How does a nanobody grip a surface that mixes greasy helical side chains, a charged arginine and the exposed backbone of a strand? This site on a BolA-like protein from Metakinetoplastina calls for shape, charge and hydrogen bonding to be matched side by side. Nothing here was tested at the bench: all structures and effects on binding are computed.

Target: MFRMTRLRMAITAADIEAKLRNSEKLKPVHGVKVVDVSGGCGSFFNITVTSAAFRDRSLVQQHRLVNEVLKGEIPLIHGFSLTTKVE

Starting nanobody: EVQLVESGGGLVQPGGSLRLSCTASGMILGIIEMGWYRQAPGNQRELAATIDSDGVKTYADSVKGRFTISRDKNTVYLQMNSLKPEDTAVYYCHLLALINSYVSRYYWGQGTQVTVSS

Computed backbone of the complex, before any changes:
């Protein structure tokens, strides 16, 4: 599926973490944890985001917001599991 | 275990139509978004169309007016009209689902080939 990712366009946990921490839509970010659970292949990640931007938003809205921030990364990976926290 | 099954691809002449379908199965607490991305040879996967839990639809500019996305429960459809050779690609169903009360997971289907050629 992602034939080019091993040599050219592998997304790392650090790439995703930086994208989330620096997002204007998620400020203020209180915490980000990203773990590559695909054995280092950069194809599947467990993501936890703690942000005040989630306050007064439904769970669906919180997860949709993170999906928007990662829209550029989603086509390059197989997927992720996401947990959101306000504090 | 969540699975996506796509169907409806094929070969069609320019100007023709195809309808793609994708059914999500497994333990899903809620659907946040479903839709279709596509990948032409040598290109990165790109968005074609999405529909969210509120029924809000988003389309790539290249397909607006020609493609219509819809959803019935766990099945998403893409009606593709006025097809052009540049629509040739593997079309991937995607799903963002709540799998429990605080965790969501993103899923891709296996892809279905759409080829538009005379």

Residues are numbered sequentially along each chain, without an antibody scheme. Every change is to the binder, and each variant builds on the running best.

V103T alters a CDR3 valine that grazes the target's His63, Ser81, Leu82 and Thr83. By the model's reckoning, the variant is a stronger binder than the starting design, and it becomes the running best. Threonine adds a hydroxyl to a similar shape but makes the same light contacts, leaving the gain unexplained.

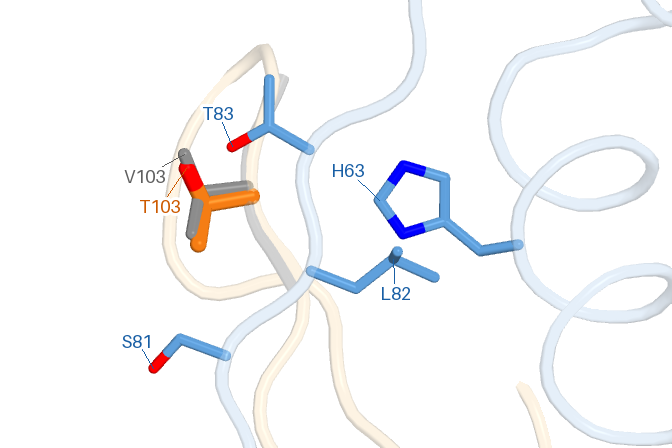
V103T beside the target's His63, Ser81, Leu82 and Thr83, with the old side chain gray, the new one orange and target residues blue. These views use one predicted model apiece and draw its polar contacts as dashes; the discussion ignores those that don't recur across predictions.

S104V replaces a CDR3 serine that rests against the target's His63, hydrogen-bonds to it, and pairs backbone to backbone with Leu82. The predicted result is a severe impairment. No reliable bound arrangement emerges, so the cause is uncertain, though valine has no hydroxyl to offer the histidine.

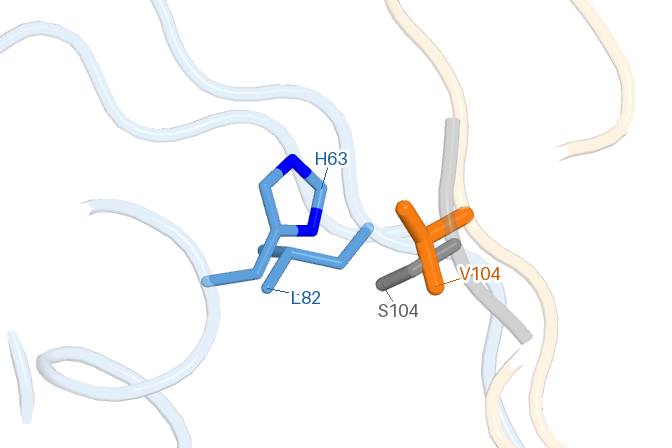
S104V with the target's His63 and Leu82.

L98N changes a CDR3 leucine lying against the target's helical Leu59. The variant is expected to lose much of its affinity. Asparagine only brushes Leu59, and a polar amide is probably a poor partner for that hydrocarbon.

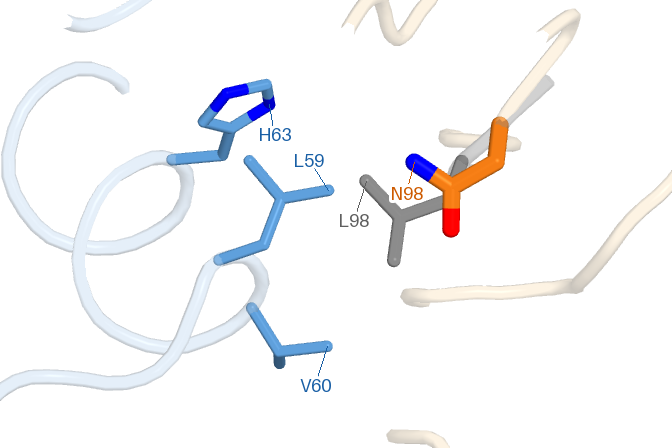
L98N with the target's Leu59, Val60 and His63.

L96F changes the CDR3 leucine touching the target's Asn67 and Phe80. The modelled effect on binding is an improvement, and Phe96 is carried forward. The ring keeps both neighbors and reaches His63, plausibly filling more of the space between helix and strand.

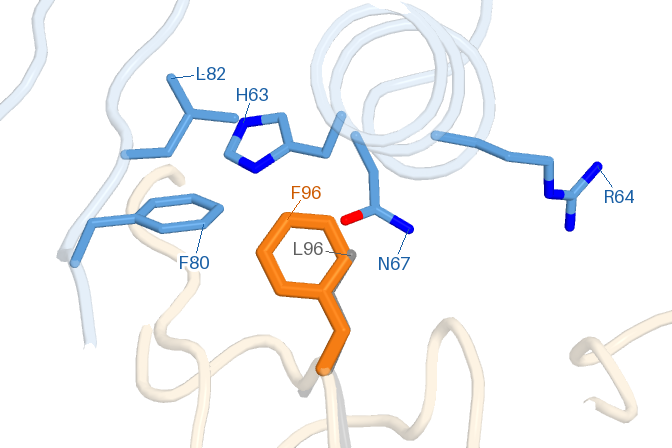
L96F with the target's His63, Arg64, Asn67, Phe80 and Leu82.

D52H replaces a CDR2 aspartate that forms a salt bridge with the target's Arg64. Predicted affinity stays about level, so Asp52 remains. Histidine leans on the arginine and hydrogen-bonds to it, while the binder's Ser53 loses its own bond there. Either these effects offset each other or this bridge contributes little.

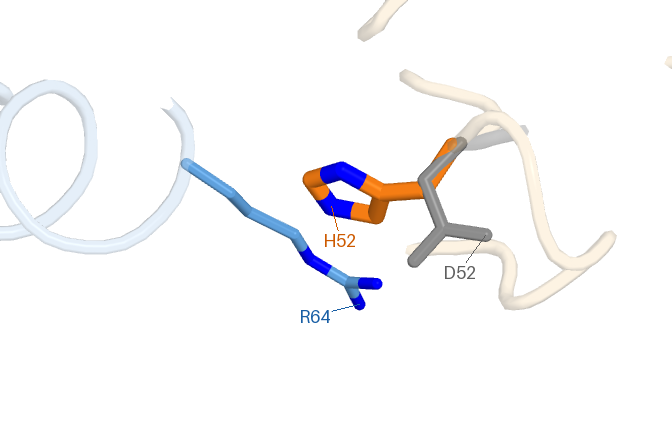
D52H with the target's Arg64.

S104R returns to the serine bonded to the target's His63 and Leu82. The model rates this variant a far weaker binder than the running best. Arginine keeps the backbone pairing and reaches the target's Thr84 but abandons His63. Contacts also shift around the binder's Ile32, Glu33 and Ser53, suggesting that the long side chain disturbs the fit.

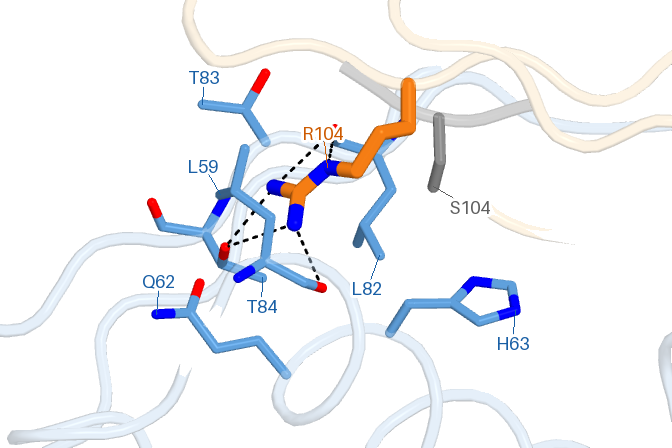
S104R with the target's Leu59, His63, Leu82 and Thr84.

Y102E/R105G/Y106L alters CDR3 along the target's strands. Tyr102 skims the target around Leu82 and Thr83, Arg105 lightly meets Phe44, Phe80 and Ser81, and Tyr106 contacts Ile74 and Phe80, pairing with the latter's backbone. The prediction is a probable wash, and the set is dropped. Glu102 and Gly105 make only faint contact, while Leu106 preserves tyrosine's interactions and adds the target's Asn67. Individual gains and losses could be cancelling.

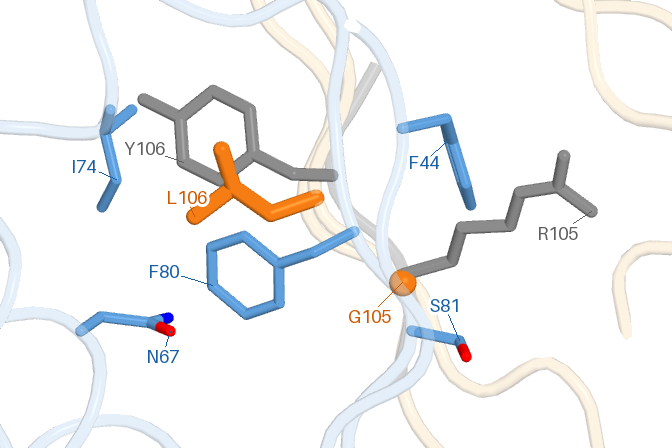
Y106L and R105G with the target's Phe44, Asn67, Ile74, Phe80 and Ser81.

D54N neutralizes the other CDR2 aspartate bridging to the target's Arg64. The variant is predicted to lose affinity. Asparagine is nearly the same shape yet hardly engages the arginine, which points to the charge as the useful feature.

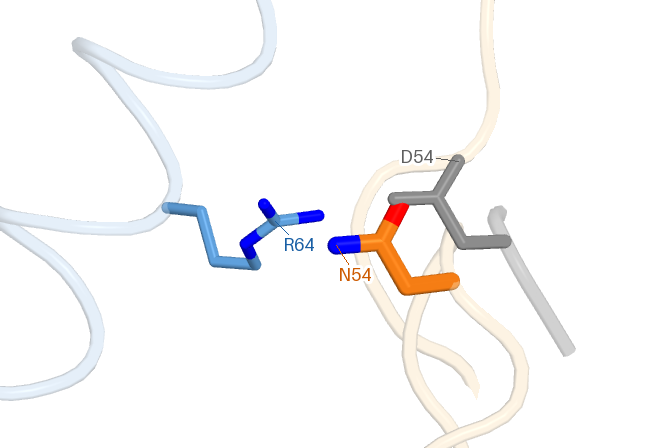
D54N with the target's Arg64.

F96W enlarges the ring that meets the target's His63, Asn67 and Phe80. The computed effect is a large reduction in binding. Tryptophan gains Arg64 but loses Phe80, and the binder's Ile32 and Glu33 lose contacts with the helix. The double ring is probably too bulky to settle here.

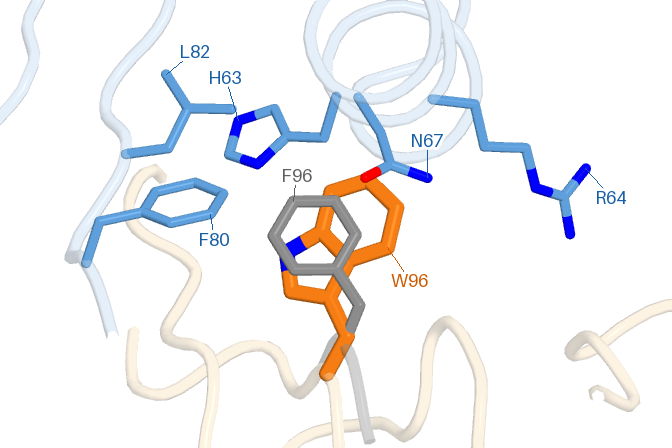
F96W with the target's His63, Arg64, Asn67, Phe80 and Leu82.

L98F revisits the leucine resting on the target's Leu59. Predicted affinity rises, and Phe98 joins the running best. The ring covers Leu59, Val60 and His63, although the binder's Ile32 slips off Arg64. Taken with the asparagine result, this suggests that broad nonpolar coverage suits this helix.

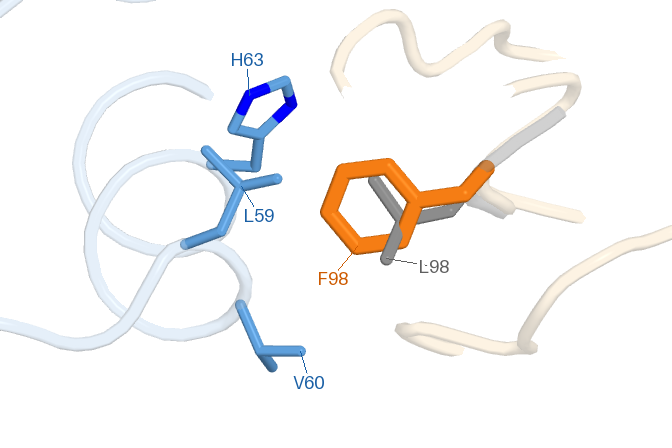
L98F with the target's Leu59, Val60 and His63.

L29Y/Y102E/Y106L changes a CDR1 leucine with no lasting target contact, the lightly engaged Tyr102, and Tyr106, which lies against the target's Ile74 and Phe80. By the model's reckoning, this is a stronger binder, and all three changes are kept. Tyr29 finds no steady partner and Glu102 stays peripheral. Leu106 meets the target's Gly79 and Phe80 with its backbone bond intact, while the binder's Phe96 trades His63 for Ile74. The contacts give no clear explanation, and no single change can take the credit.

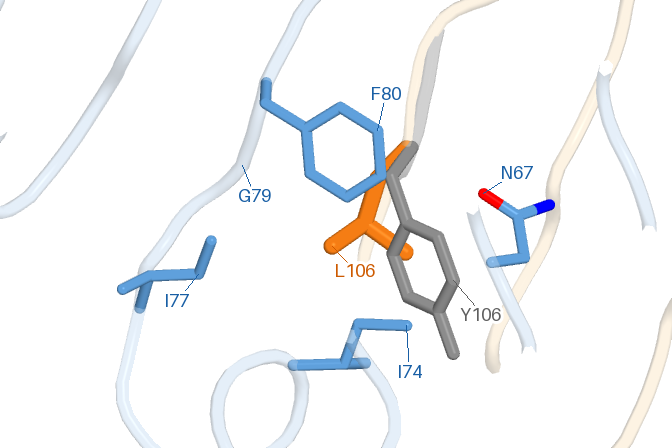
Y106L with the target's Asn67, Ile74, Ile77, Gly79 and Phe80.

D52W/S104L/L106M replaces the binder's Asp52, bridged to the target's Arg64; Ser104, bonded to His63 and Leu82; and Leu106, beside Gly79 and Phe80. The model predicts a severe impairment. Trp52 spreads across the helix and Met106 adds the target's Ile74 and Ile77, but the salt bridge and the bond to His63 vanish, as does a bond from the binder's Thr103 to the target's Thr83. Earlier variants make Leu104 a suspect, though this one cannot isolate it.

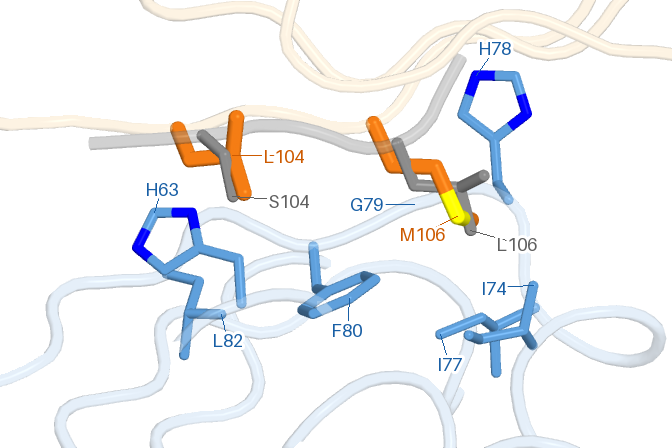
L106M and S104L with the target's His63, Ile74, Ile77, Gly79, Phe80 and Leu82.

F96L/S101T/R105V changes the binder's Phe96, now against the target's Asn67, Ile74 and Phe80; Ser101, which grazes Leu59; and Arg105, which touches Phe44 and hydrogen-bonds to Ser81. The variant is expected to keep roughly the affinity of the running best, and is not adopted. Leu96 gives up Ile74, Thr101 remains marginal, and Val105 simply rests against Ser81. The binder's Leu106 gains the target's Ile77, so compensation is possible, or phenylalanine may matter less in this background.

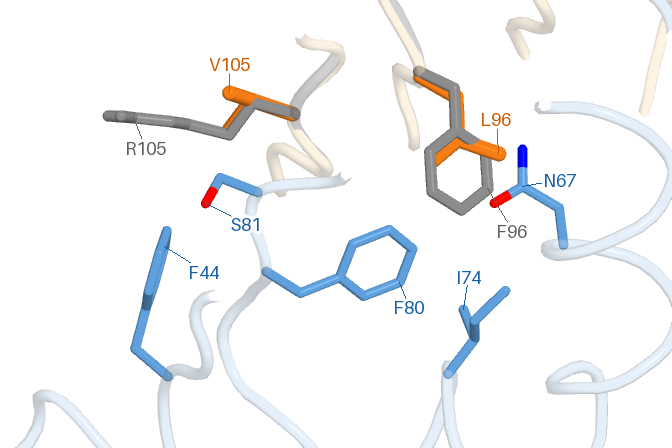
F96L and R105V with the target's Phe44, Asn67, Ile74, Phe80 and Ser81.

D52I puts a hydrocarbon in place of the aspartate that touches and bridges to the target's Arg64. The predicted effect on binding is neutral, and Asp52 stays. Isoleucine lies against the arginine, as the binder's Ile32 now does, while Ser53 loses its bond. Nonpolar contact may substitute for the polar links.

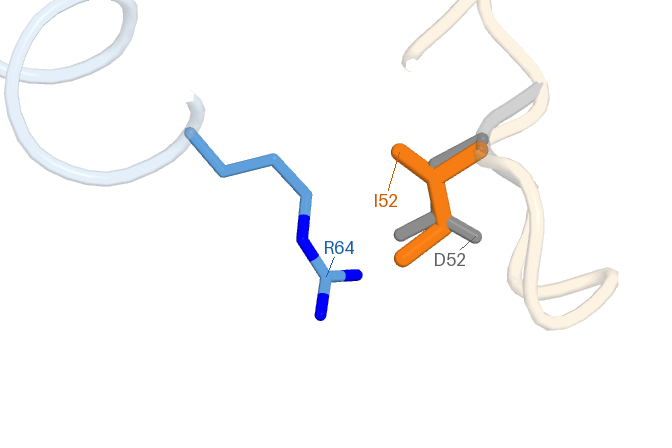
D52I with the target's Arg64.

D52A trims that same partner of the target's Arg64 to a methyl group. Computed affinity stays about level, leaving the running best unchanged. Alanine scarcely reaches the arginine, and again the binder's Ile32 gains contact as Ser53 lets go. With three different replacements tolerated, this salt bridge appears dispensable.

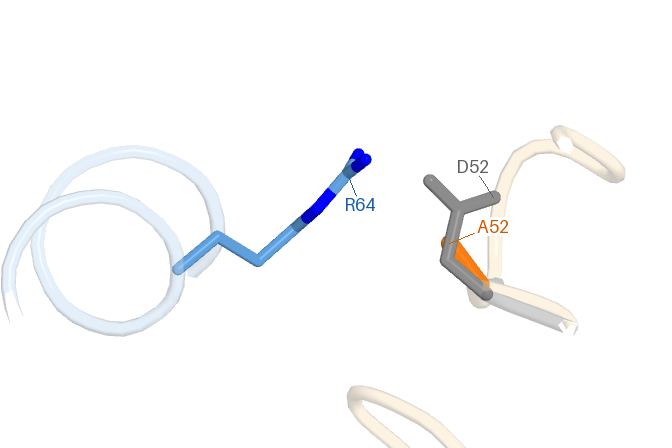
D52A with the target's Arg64.

S104Y puts a phenol in place of the serine bonded to the target's His63 and Leu82. The model makes it a far weaker binder than the running best. Tyrosine keeps the backbone pairing, touches His63, Asn67, Phe80 and Leu82, and hydrogen-bonds to Asn67. Extra contact apparently cannot replace serine's small size and its bond to His63.

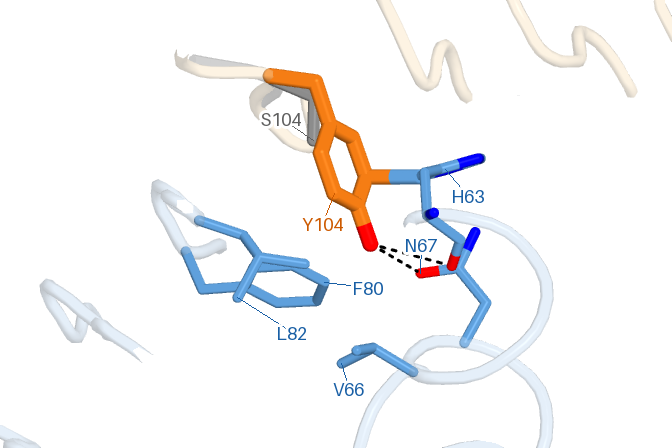
S104Y with the target's His63, Val66, Asn67, Phe80 and Leu82.

The overall best carries L29Y/L96F/L98F/Y102E/V103T/Y106L. It has a confidently modelled interface and is predicted to bind far better than the starting design.

Final nanobody: EVQLVESGGGLVQPGGSLRLSCTASGMIYGIIEMGWYRQAPGNQRELAATIDSDGVKTYADSVKGRFTISRDKNTVYLQMNSLKPEDTAVYYCHLFAFINSETSRLYWGQGTQVTVSS

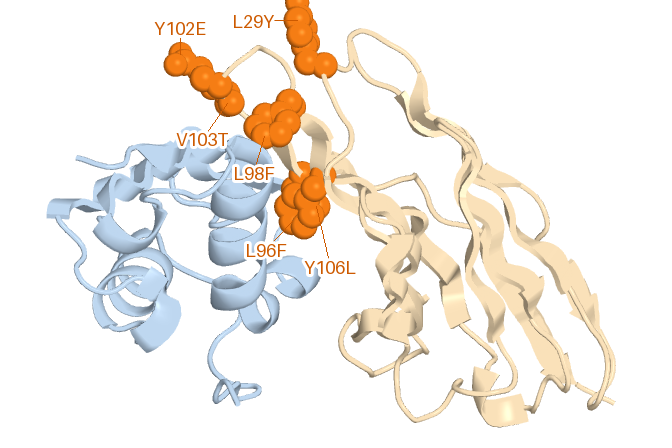
The final complex, with the target pale blue, the binder pale orange and side chains that differ from the start as orange spheres.

The predictions favor a CDR3 that pairs with the target's strand, through the backbones of binder residues 104 and 106, while covering the adjacent helix. Keep serine at 104 for the target's His63, since every bulkier replacement tried fares badly. Phenylalanine suits 98, over the target's Leu59 and Val60, and 96, near Asn67 and Phe80. Avoid a polar amide at 98 and tryptophan at 96. Threonine is preferred to valine at 103, where it bonds to the target's Thr83 in the final model, and leucine is accommodated at 106.

For the target's Arg64, the predictions favor a negative charge at binder position 54, whereas 52 is permissive. The framework's Tyr37, Gln44, Arg45 and Trp108 cover the target from Ile74 to His78, but their contribution is untested. Throughout, a side chain that fits appears to matter more than one that simply touches more of the target.